# Antibody substitutions against a muconolactone isomerase domain protein

The target is a muconolactone isomerase domain-containing protein from Pseudomonadota. The site combines an alanine-rich helix, the loop that follows it, and neighbouring strands and helical segments.

Target sequence: MQVLLHAHLRKPDRMSNQEFFGAWKQESAAVAAGVAAGVIQKVWKVPGRYEVIAIVEVESVEQIDALTHSLPLFKLGYDFMCDFQWTLLGSYEEWSQRLEVLAGE

The binder is an antibody Fv, starting from: VH: EVQLVQSGAEVKKPGSSVKVSCKASGGNVILPYSSWVRQAPGQGLEWMGGIFPVFDMINYAQKFQGRVTITADESTSTAYMELSSLRSEDTAVYYCARLIVSFEEPPQVHFSWGQGTLVTVSS VL: NFMLTQPHSVSESPGKTVTISCTRSSGSIGSNYVYWYQQRPGSAPTTVIYRDDKRPSGVPDRFSGSIDSSSNSASLTISGLKTEDEADYYCQSVDNTRRPLVFGGGTKLTVL

Here is the predicted structure of the unmutated complex.
């Protein structure tokens, strides 16, 4: 099943740019690997913000927590600056087919 | 440059098992994903399965489900593939393909391949 | 699940340009990155293009990759052909469903 990740990173006021972007660099390596391995279908950086949008393929809802806890930002103890929002996505084509039934046929 | 060295060629009887290793050496890189691909004589590349240790994730091609086991030992930078219940049709060269992630400019995100391991299954 | 289809063989003269196609059977070619591998006889594959159009270090710039959404295909283009380019070439992508690496059938390039 597909899920949308909207990740927000809030840089702490007293964290150096070197530490903040260094941690993100390690996260980016895991993201690049996830894309190559088919875990992450597509990923975008939101210009002007410390935000990332991704389409992720999971086999179960439980896998969302497993993936989150395995990410470098979480393993390195930077989870306090992460706000991850996950949204389940359904097929619009399947929904369109169901509309025939729901519309009274 | 990262080099992937696989274990040597093996001759096996039908019904036995083979375990192929793939050790990485050299370079300042991360190897987050390991994939196993085989090539029968005169044939193309066939994916067998892969392991993504960071995400505790192992996937097998349906054709090999129940016969293949893929593991990794991060302390030795070595990946393993074991194929059981061997048949003559399993005669092939077995490749490890390991994803390289580097922080060079430009950043590198691509597979490196081992030299291959010939497994011959004959009575 | 999708398949990647390549021509079985292509040939061209030294110094010329050749293009090898890789057509995706279902879903958009742009949904997943395409990789290209070169395999010389008796040797392991080597990566010549990753993530659609990028070259690993050491790969000559006469190798280029591209995506064509209208034909739902990827292409490997080799300009200034050399006899050493004679090899089998495979495209590869990933299917996010169960995450298999999907290989094309391979293309034998002959440099005459």
């Amino acid at each position: 099943m597909q899920v949308l990740l909207h990740a927000h990173l809030r840089k702490p006021d007293r964290m150096s740019n070197q530490e903040f972007f260094g941690a993100w660099k390690q996260e980016s390596a895991a993201v690049a690997a996830g894309v190559a391995a088919g875990v992450i279908q597509k990923v975008w950086k939101v210009p002007g913000r410390y935000e990332v949008i991704a389409i992720v393929e999971v086999e179960s809802v439980e896998q969302i927590d497993a993936l989150t806890h395995s990410l470098p930002l979480f393993k390195l103890g930077y989870d306090f600056m992460c706000d991850f929002q996950w949204t389940l996505l359904g097929s619009y084509e399947e929904w369109s087919q169901r509309l025939e039934v729901l519309a009274g046929e | 440059e990262v080099q992937l060295v696989q274990s040597g060629a093996e001759v096996k009887k039908p019904g036995s098992s083979v375990k192929v290793s793939c050790k990485a050496s050299g370079g300042n890189v991360i190897l987050p994903y390991s994939s196993w691909v085989r090539q029968a004589p005169g044939q193309g590349l066939e994916w067998m399965g892969g392991i993504f240790p960071v995400f505790d994730m192992i996937n097998y091609a349906q054709k090999f489900q129940g016969r293949v086991t893929i593991t990794a030992d991060e302390s030795t930078s070595t990946a393993y593939m074991e194929l059981s219940s061997l048949r003559s049709e399993d005669t092939a060269v077995y490749y490890c393909a390991r994803l390289i992630v580097s922080f060079e400019e430009p950043p590198q995100v691509h597979f490196s391949w081992g030299q291959g391991t010939l497994v011959t299954v004959s009575s | 699940n999708f398949m990647l289809t390549q021509p079985h063989s292509v040939s061209e003269s030294p110094g010329k340009t050749v293009t090898i196609s890789c057509t995706r059977s279902s879903g958009s070619i742009g949904s997943n990155y395409v990789y290209w591998y070169q395999q010389r006889p008796g040797s392991a594959p080597t990566t010549v293009i990753y993530r659609d159009d990028k070259r690993p270090s050491g790969v000559p710039d006469r190798f280029s990759g591209s995506i064509d959404s209208s034909s739902n295909s990827a292409s490997l283009t080799i300009s200034g052909l050399k006899t050493e380019d004679e090899a089998d070439y495979y495209c590869q992508s990933v299917d996010n469903t169960r995450r298999p690496l999907v290989f094309g059938g391979g293309t034998k390039l002959t440099v005459l």

HC and LC mark the binder's heavy and light chains, each numbered sequentially rather than by an antibody scheme. All structures and outcomes here are computed, and none is measured in a laboratory. Each mutant is compared with the working design, the best one so far.

## 1. LC Val94

What does tyrosine in place of LC Val94, in CDR-L3, do?

Result: Predicted affinity decreases sharply, and valine stays. Valine lies against Gly38 in the target's loop, whereas the mutant cannot be placed reliably on the target. Glycine allows a close approach, which probably leaves little room for a ring.

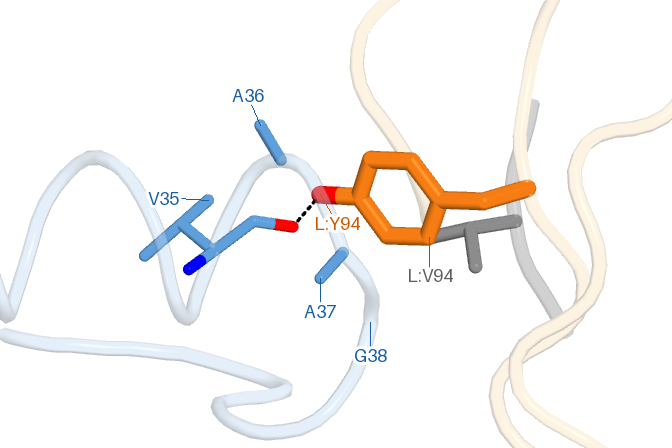
Tyrosine (orange) in place of LC Val94 (gray), with target Val35, Ala36, Ala37 and Gly38 in blue. Here and below, any dashes link polar atoms that lie close in one sampled model; the text goes by what most predictions agree on, which may be fewer bonds.

## 2. LC Asn96

How does glutamine in place of LC Asn96, also in CDR-L3, fare?

Result: The mutant is a far poorer predicted binder and is dropped. Asparagine hydrogen-bonds to the backbone of target Gly38 and rests against target Gln41 and Glu57. Glutamine yields no dependable model of the complex. It offers the same amide, so its extra length is the likely problem.

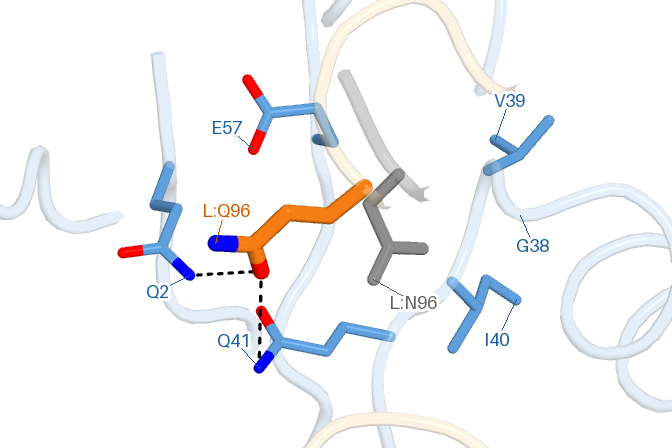
Glutamine in place of LC Asn96, with target residues including Gly38, Gln41 and Glu57.

## 3. HC Phe103

What follows from aspartate in place of HC Phe103, in CDR-H3?

Result: The substitution is predicted to be harmless, but is not kept. Phenylalanine touches target Lys25 and Ala29, while aspartate finds no lasting partner. Elsewhere, LC Arg99 loses contact with target Val39, and HC Glu105 gains a salt bridge to target Lys25 that may offset the losses.

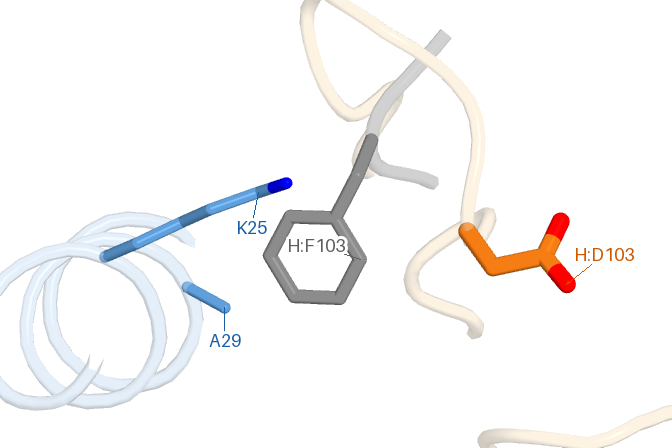
Aspartate in place of HC Phe103, with target Lys25 and Ala29.

## 4. LC Ser31

What is the effect of lysine in place of LC Ser31, in CDR-L1?

Result: Predicted affinity increases, and this mutant becomes the working design. Serine only grazes target Gln41, whereas lysine settles against it. The longer side chain plausibly spans a gap to this strand residue.

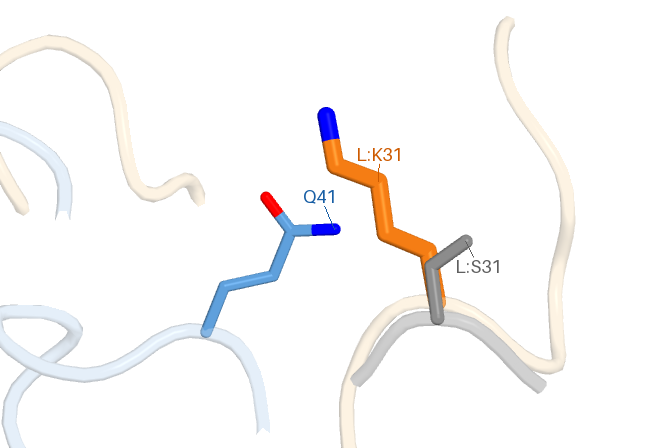
Lysine in place of LC Ser31, with target Gln41.

## 5. HC Leu99

How does the design respond to aspartate in place of HC Leu99, in CDR-H3?

Result: The substitution is predicted to diminish binding greatly, so leucine remains. Leucine covers Ala33 and Ala36 on the target's helix, and with aspartate the binding arrangement becomes uncertain. Alanine methyl groups cannot compensate a charge removed from water, which may explain the loss.

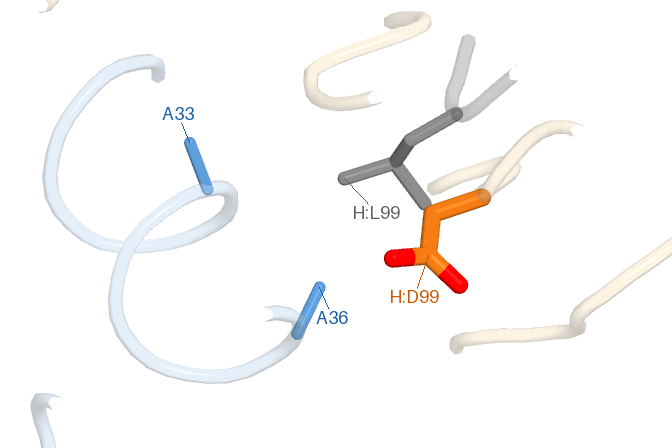
Aspartate in place of HC Leu99, with target Ala33 and Ala36.

## 6. LC Val94

What happens with threonine in place of LC Val94?

Result: This is a much poorer predicted binder and is set aside. Valine's fit against target Gly38 gives way to an unreliable model. Threonine has nearly valine's shape but swaps a methyl for a hydroxyl, suggesting that this position is sensitive to polarity as well as size.

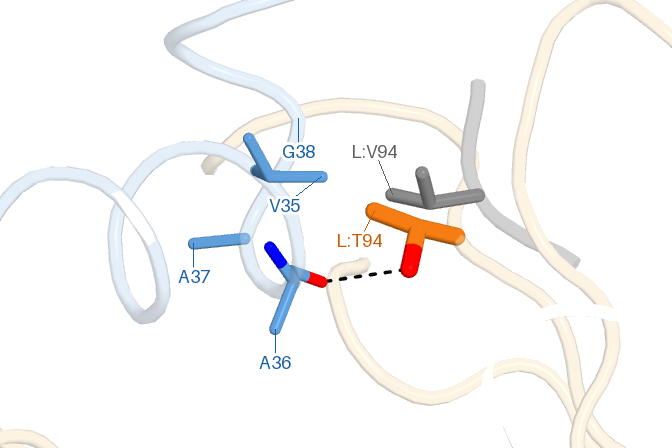
Threonine in place of LC Val94, with target Val35 through Gly38.

## 7. LC Asn96

What does serine in place of LC Asn96 do?

Result: Predicted affinity is about the same, and asparagine stays. Serine still meets target Gln41 and Glu57 but lacks the hydrogen bond to target Gly38. Alongside the glutamine mutant, this suggests that a short side chain matters more than that bond.

The heavy chain's contacts shift too. HC Ile30 and Pro32 reach target Ala29, and HC Tyr33 reaches target Ala33, while HC Phe52, Phe103 and Val109 leave target Ala37, Ala29 and Ala32, respectively.

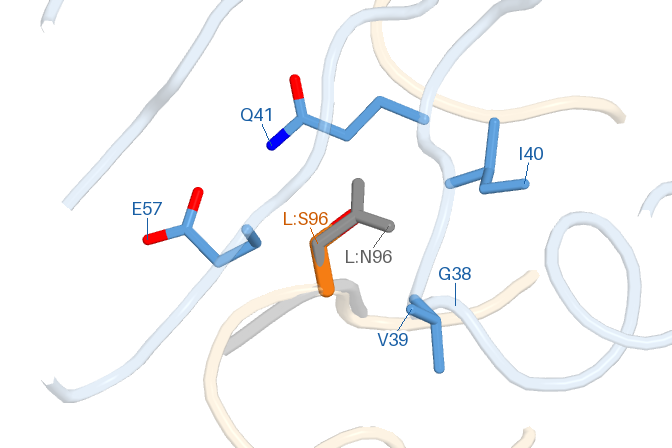
Serine in place of LC Asn96, with target Gly38 through Gln41 and Glu57.

## 8. LC Val94

How does phenylalanine in place of LC Val94 fare?

Result: It is predicted to be very harmful and is not adopted. Valine sits against target Gly38, but the mutant has no trustworthy placement. Phenylalanine is nonpolar, so its bulk is the probable cause.

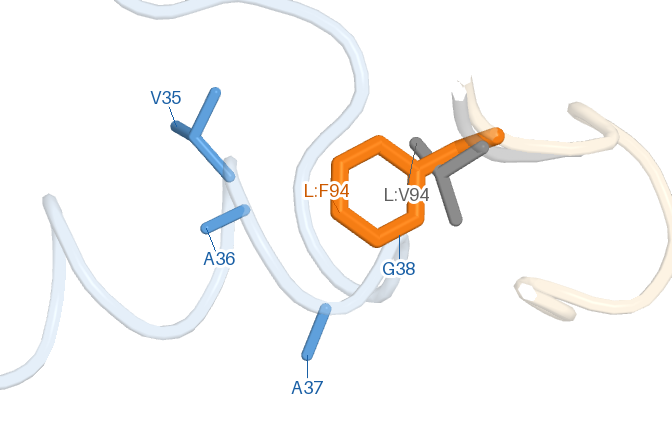
Phenylalanine in place of LC Val94, overlaid on the working design's pose, with target Val35 through Gly38.

## 9. LC Tyr33

What comes of methionine in place of LC Tyr33, in CDR-L1?

Result: Predicted affinity decreases, so tyrosine is retained. Its ring leans on target Val35, which methionine only brushes. A flexible chain seems to cover this hydrophobic side chain less well than a broad, rigid ring.

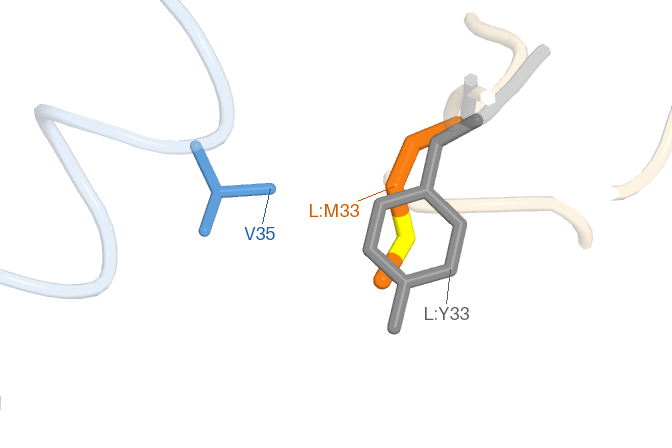
Methionine in place of LC Tyr33, with target Val35.

## 10. HC Phe55

What is the effect of arginine in place of HC Phe55, in CDR-H2?

Result: Arginine is predicted to diminish binding severely and is rejected. Phenylalanine nestles among target Leu67, Ser70 and Leu71, while the mutant complex is too uncertain to interpret. This largely hydrophobic patch is probably a poor home for a charged group.

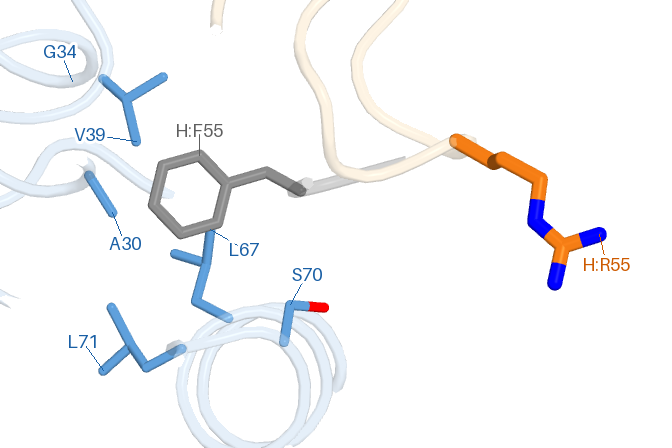
Arginine in place of HC Phe55, overlaid on the working design's pose, with target residues including Leu67, Ser70 and Leu71.

## 11. HC Val54

What happens with tyrosine in place of HC Val54, in CDR-H2?

Result: The mutant is a comparable predicted binder, and the working design stands. Valine rests on target Ser70 and bonds to it through the backbone. Tyrosine gives up the packing but makes backbone hydrogen bonds to target Ser70 and Lys75. Meanwhile, HC Val101 gains target Ala33 and HC Phe103 loses target Lys25. Backbone bonding needs no particular side chain, which may explain the tolerance.

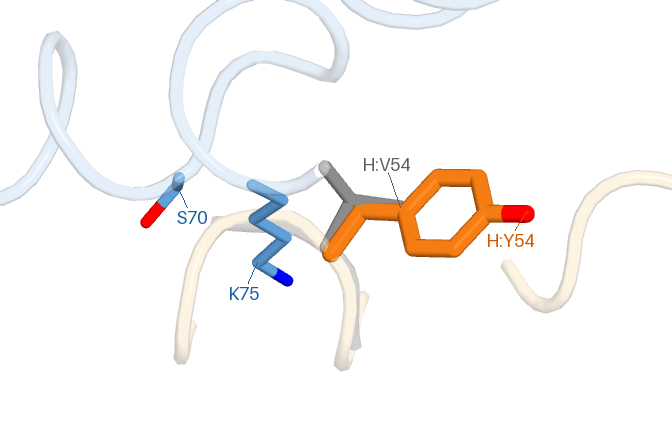
Tyrosine in place of HC Val54, with target Ser70 and Lys75.

## 12. LC Pro100

What does asparagine in place of LC Pro100, in CDR-L3, do?

Result: It is predicted to boost binding greatly and joins LC Lys31 in the working design. Neither proline nor asparagine keeps in contact with the target. Elsewhere, HC Ile30 and Pro32 gain target Ala29 and HC Tyr33 gains target Ala33, while HC Phe52, Phe103 and Val109 lose target Ala37, Ala29 and Ala32, respectively.

Mutant 7 shows the same shifts without benefit, so the contacts do not explain the gain. Removing proline's backbone constraint might let the loop settle more favorably.

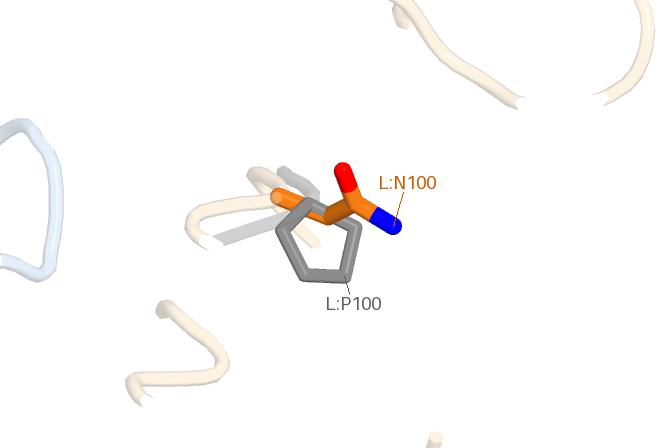
Asparagine in place of LC Pro100, with no target residue near enough to show.

## 13. HC Phe52

How does isoleucine in place of HC Phe52, in CDR-H2, fare?

Result: The mutant is a better predicted binder and is carried forward. Phenylalanine touches target Ala33, Gly34 and Val39, whereas isoleucine touches target Ala33 and Ala37. Nearby, HC Tyr33, Val54 and Phe55 gain target Ala36, Pro72 and Ala30, respectively, while HC Val54 leaves target Ala30 and HC Leu99 leaves target Ala33. A smaller hydrophobic side chain may let its neighbours fit the helices better.

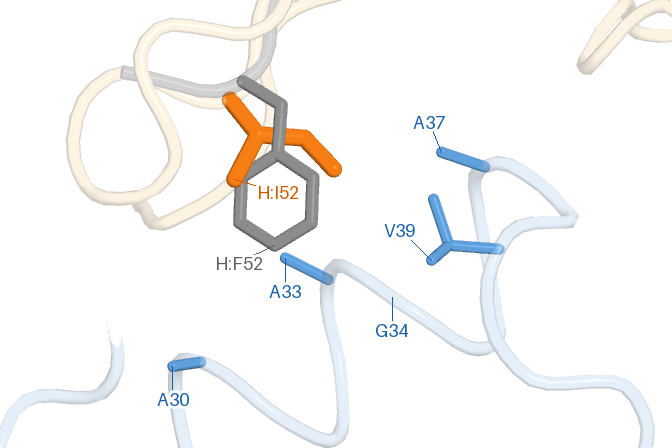
Isoleucine in place of HC Phe52, with target Ala30, Ala33, Gly34, Ala37 and Val39.

## 14. LC Val94

In the present working design, what follows from phenylalanine in place of LC Val94?

Result: Predicted affinity again decreases steeply, and valine stays. Valine now contacts target Ala37 and Gly38, while phenylalanine contacts target Ala36 and Gly38. The ring can be placed this time, but it probably disturbs a close fit at the helix's end.

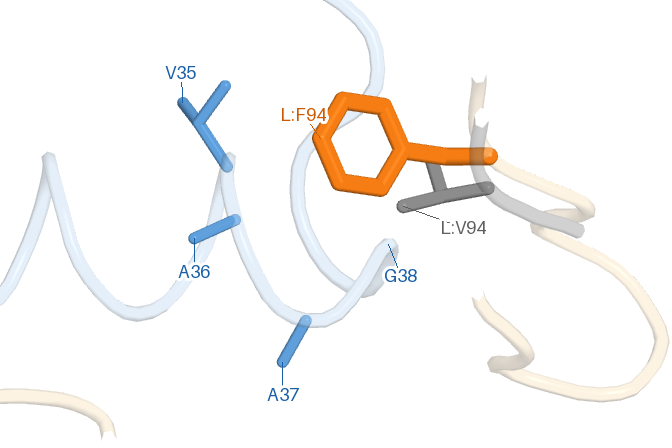
Phenylalanine in place of LC Val94, with target Val35 through Gly38.

## 15. LC Tyr33

What comes of phenylalanine in place of LC Tyr33?

Result: The substitution is predicted to be harmless, though it is not adopted. Tyrosine now meets target Val35 and Lys42, and phenylalanine retains only the former. Read with the methionine mutant, this suggests that the ring matters more than the hydroxyl.

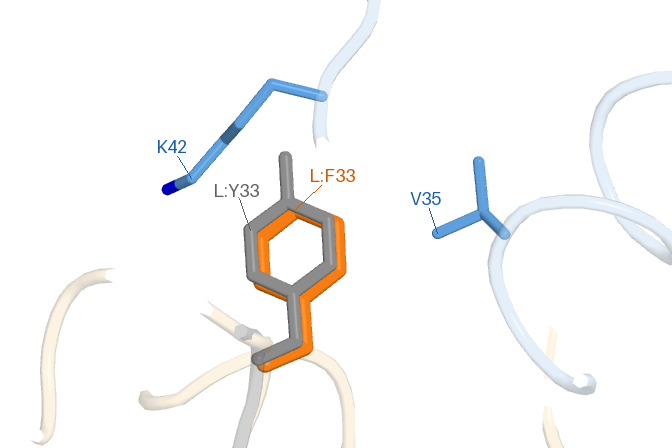
Phenylalanine in place of LC Tyr33, with target Val35 and Lys42.

## 16. LC Leu101

What happens with valine in place of LC Leu101, in CDR-L3?

Result: Predicted affinity hardly moves, and leucine remains. Leucine skims target Ala36 and Ala37, and valine skims only the former. HC Leu99 also loses its contact with target Ala36. The light contact at LC position 101 may be why shortening it matters little.

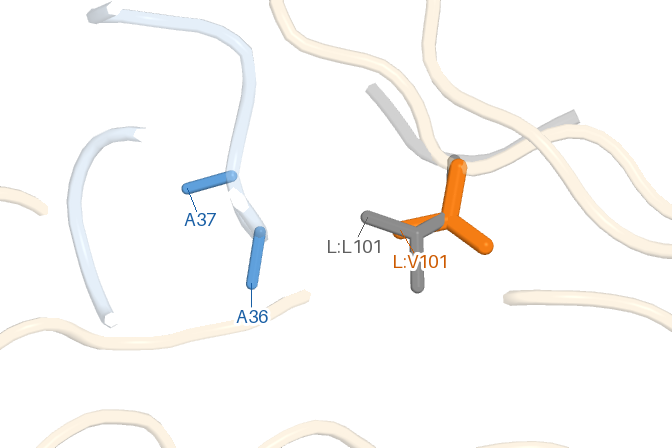
Valine in place of LC Leu101, with target Ala36 and Ala37.

## What this target wants

Mutant 13 is the best overall, a far better predicted binder than the start, with a confidently modelled interface. It carries lysine in place of LC Ser31, asparagine in place of LC Pro100 and isoleucine in place of HC Phe52.

Final sequence: VH: EVQLVQSGAEVKKPGSSVKVSCKASGGNVILPYSSWVRQAPGQGLEWMGGIIPVFDMINYAQKFQGRVTITADESTSTAYMELSSLRSEDTAVYYCARLIVSFEEPPQVHFSWGQGTLVTVSS VL: NFMLTQPHSVSESPGKTVTISCTRSSGSIGKNYVYWYQQRPGSAPTTVIYRDDKRPSGVPDRFSGSIDSSSNSASLTISGLKTEDEADYYCQSVDNTRRNLVFGGGTKLTVL

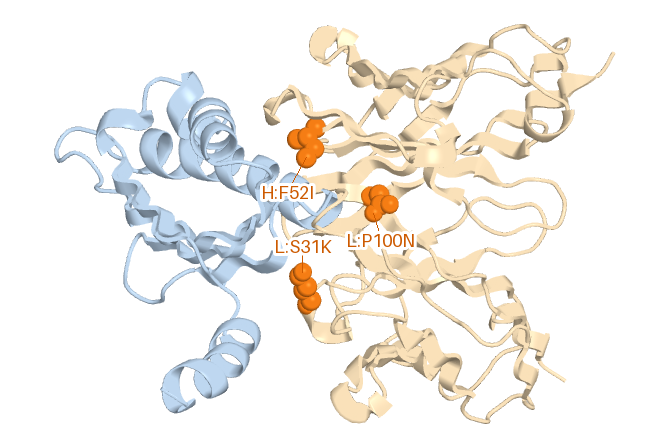
The final complex, with the target pale blue, the binder pale orange and side chains that differ from the start as orange spheres.

The predictions favor close, nonpolar cover for the target's alanine-rich helix and adjoining loop, supplied by HC Ile52, HC Leu99 and the compact LC Val94. They favor aromatic rings at HC Phe55, against target Leu67 and Leu71, and at LC Tyr33, against target Val35. Near target Gln41, they favor a short polar residue at LC position 96 and lysine's reach at LC position 31. Away from direct contact, asparagine is preferred to proline at LC position 100.

HC Val54, HC Phe103 and LC Leu101 each tolerate the substitution tried. The predictions argue against charge at HC Phe55 or Leu99, added bulk or polarity at LC Val94, extra length at LC Asn96, and loss of the ring at LC Tyr33.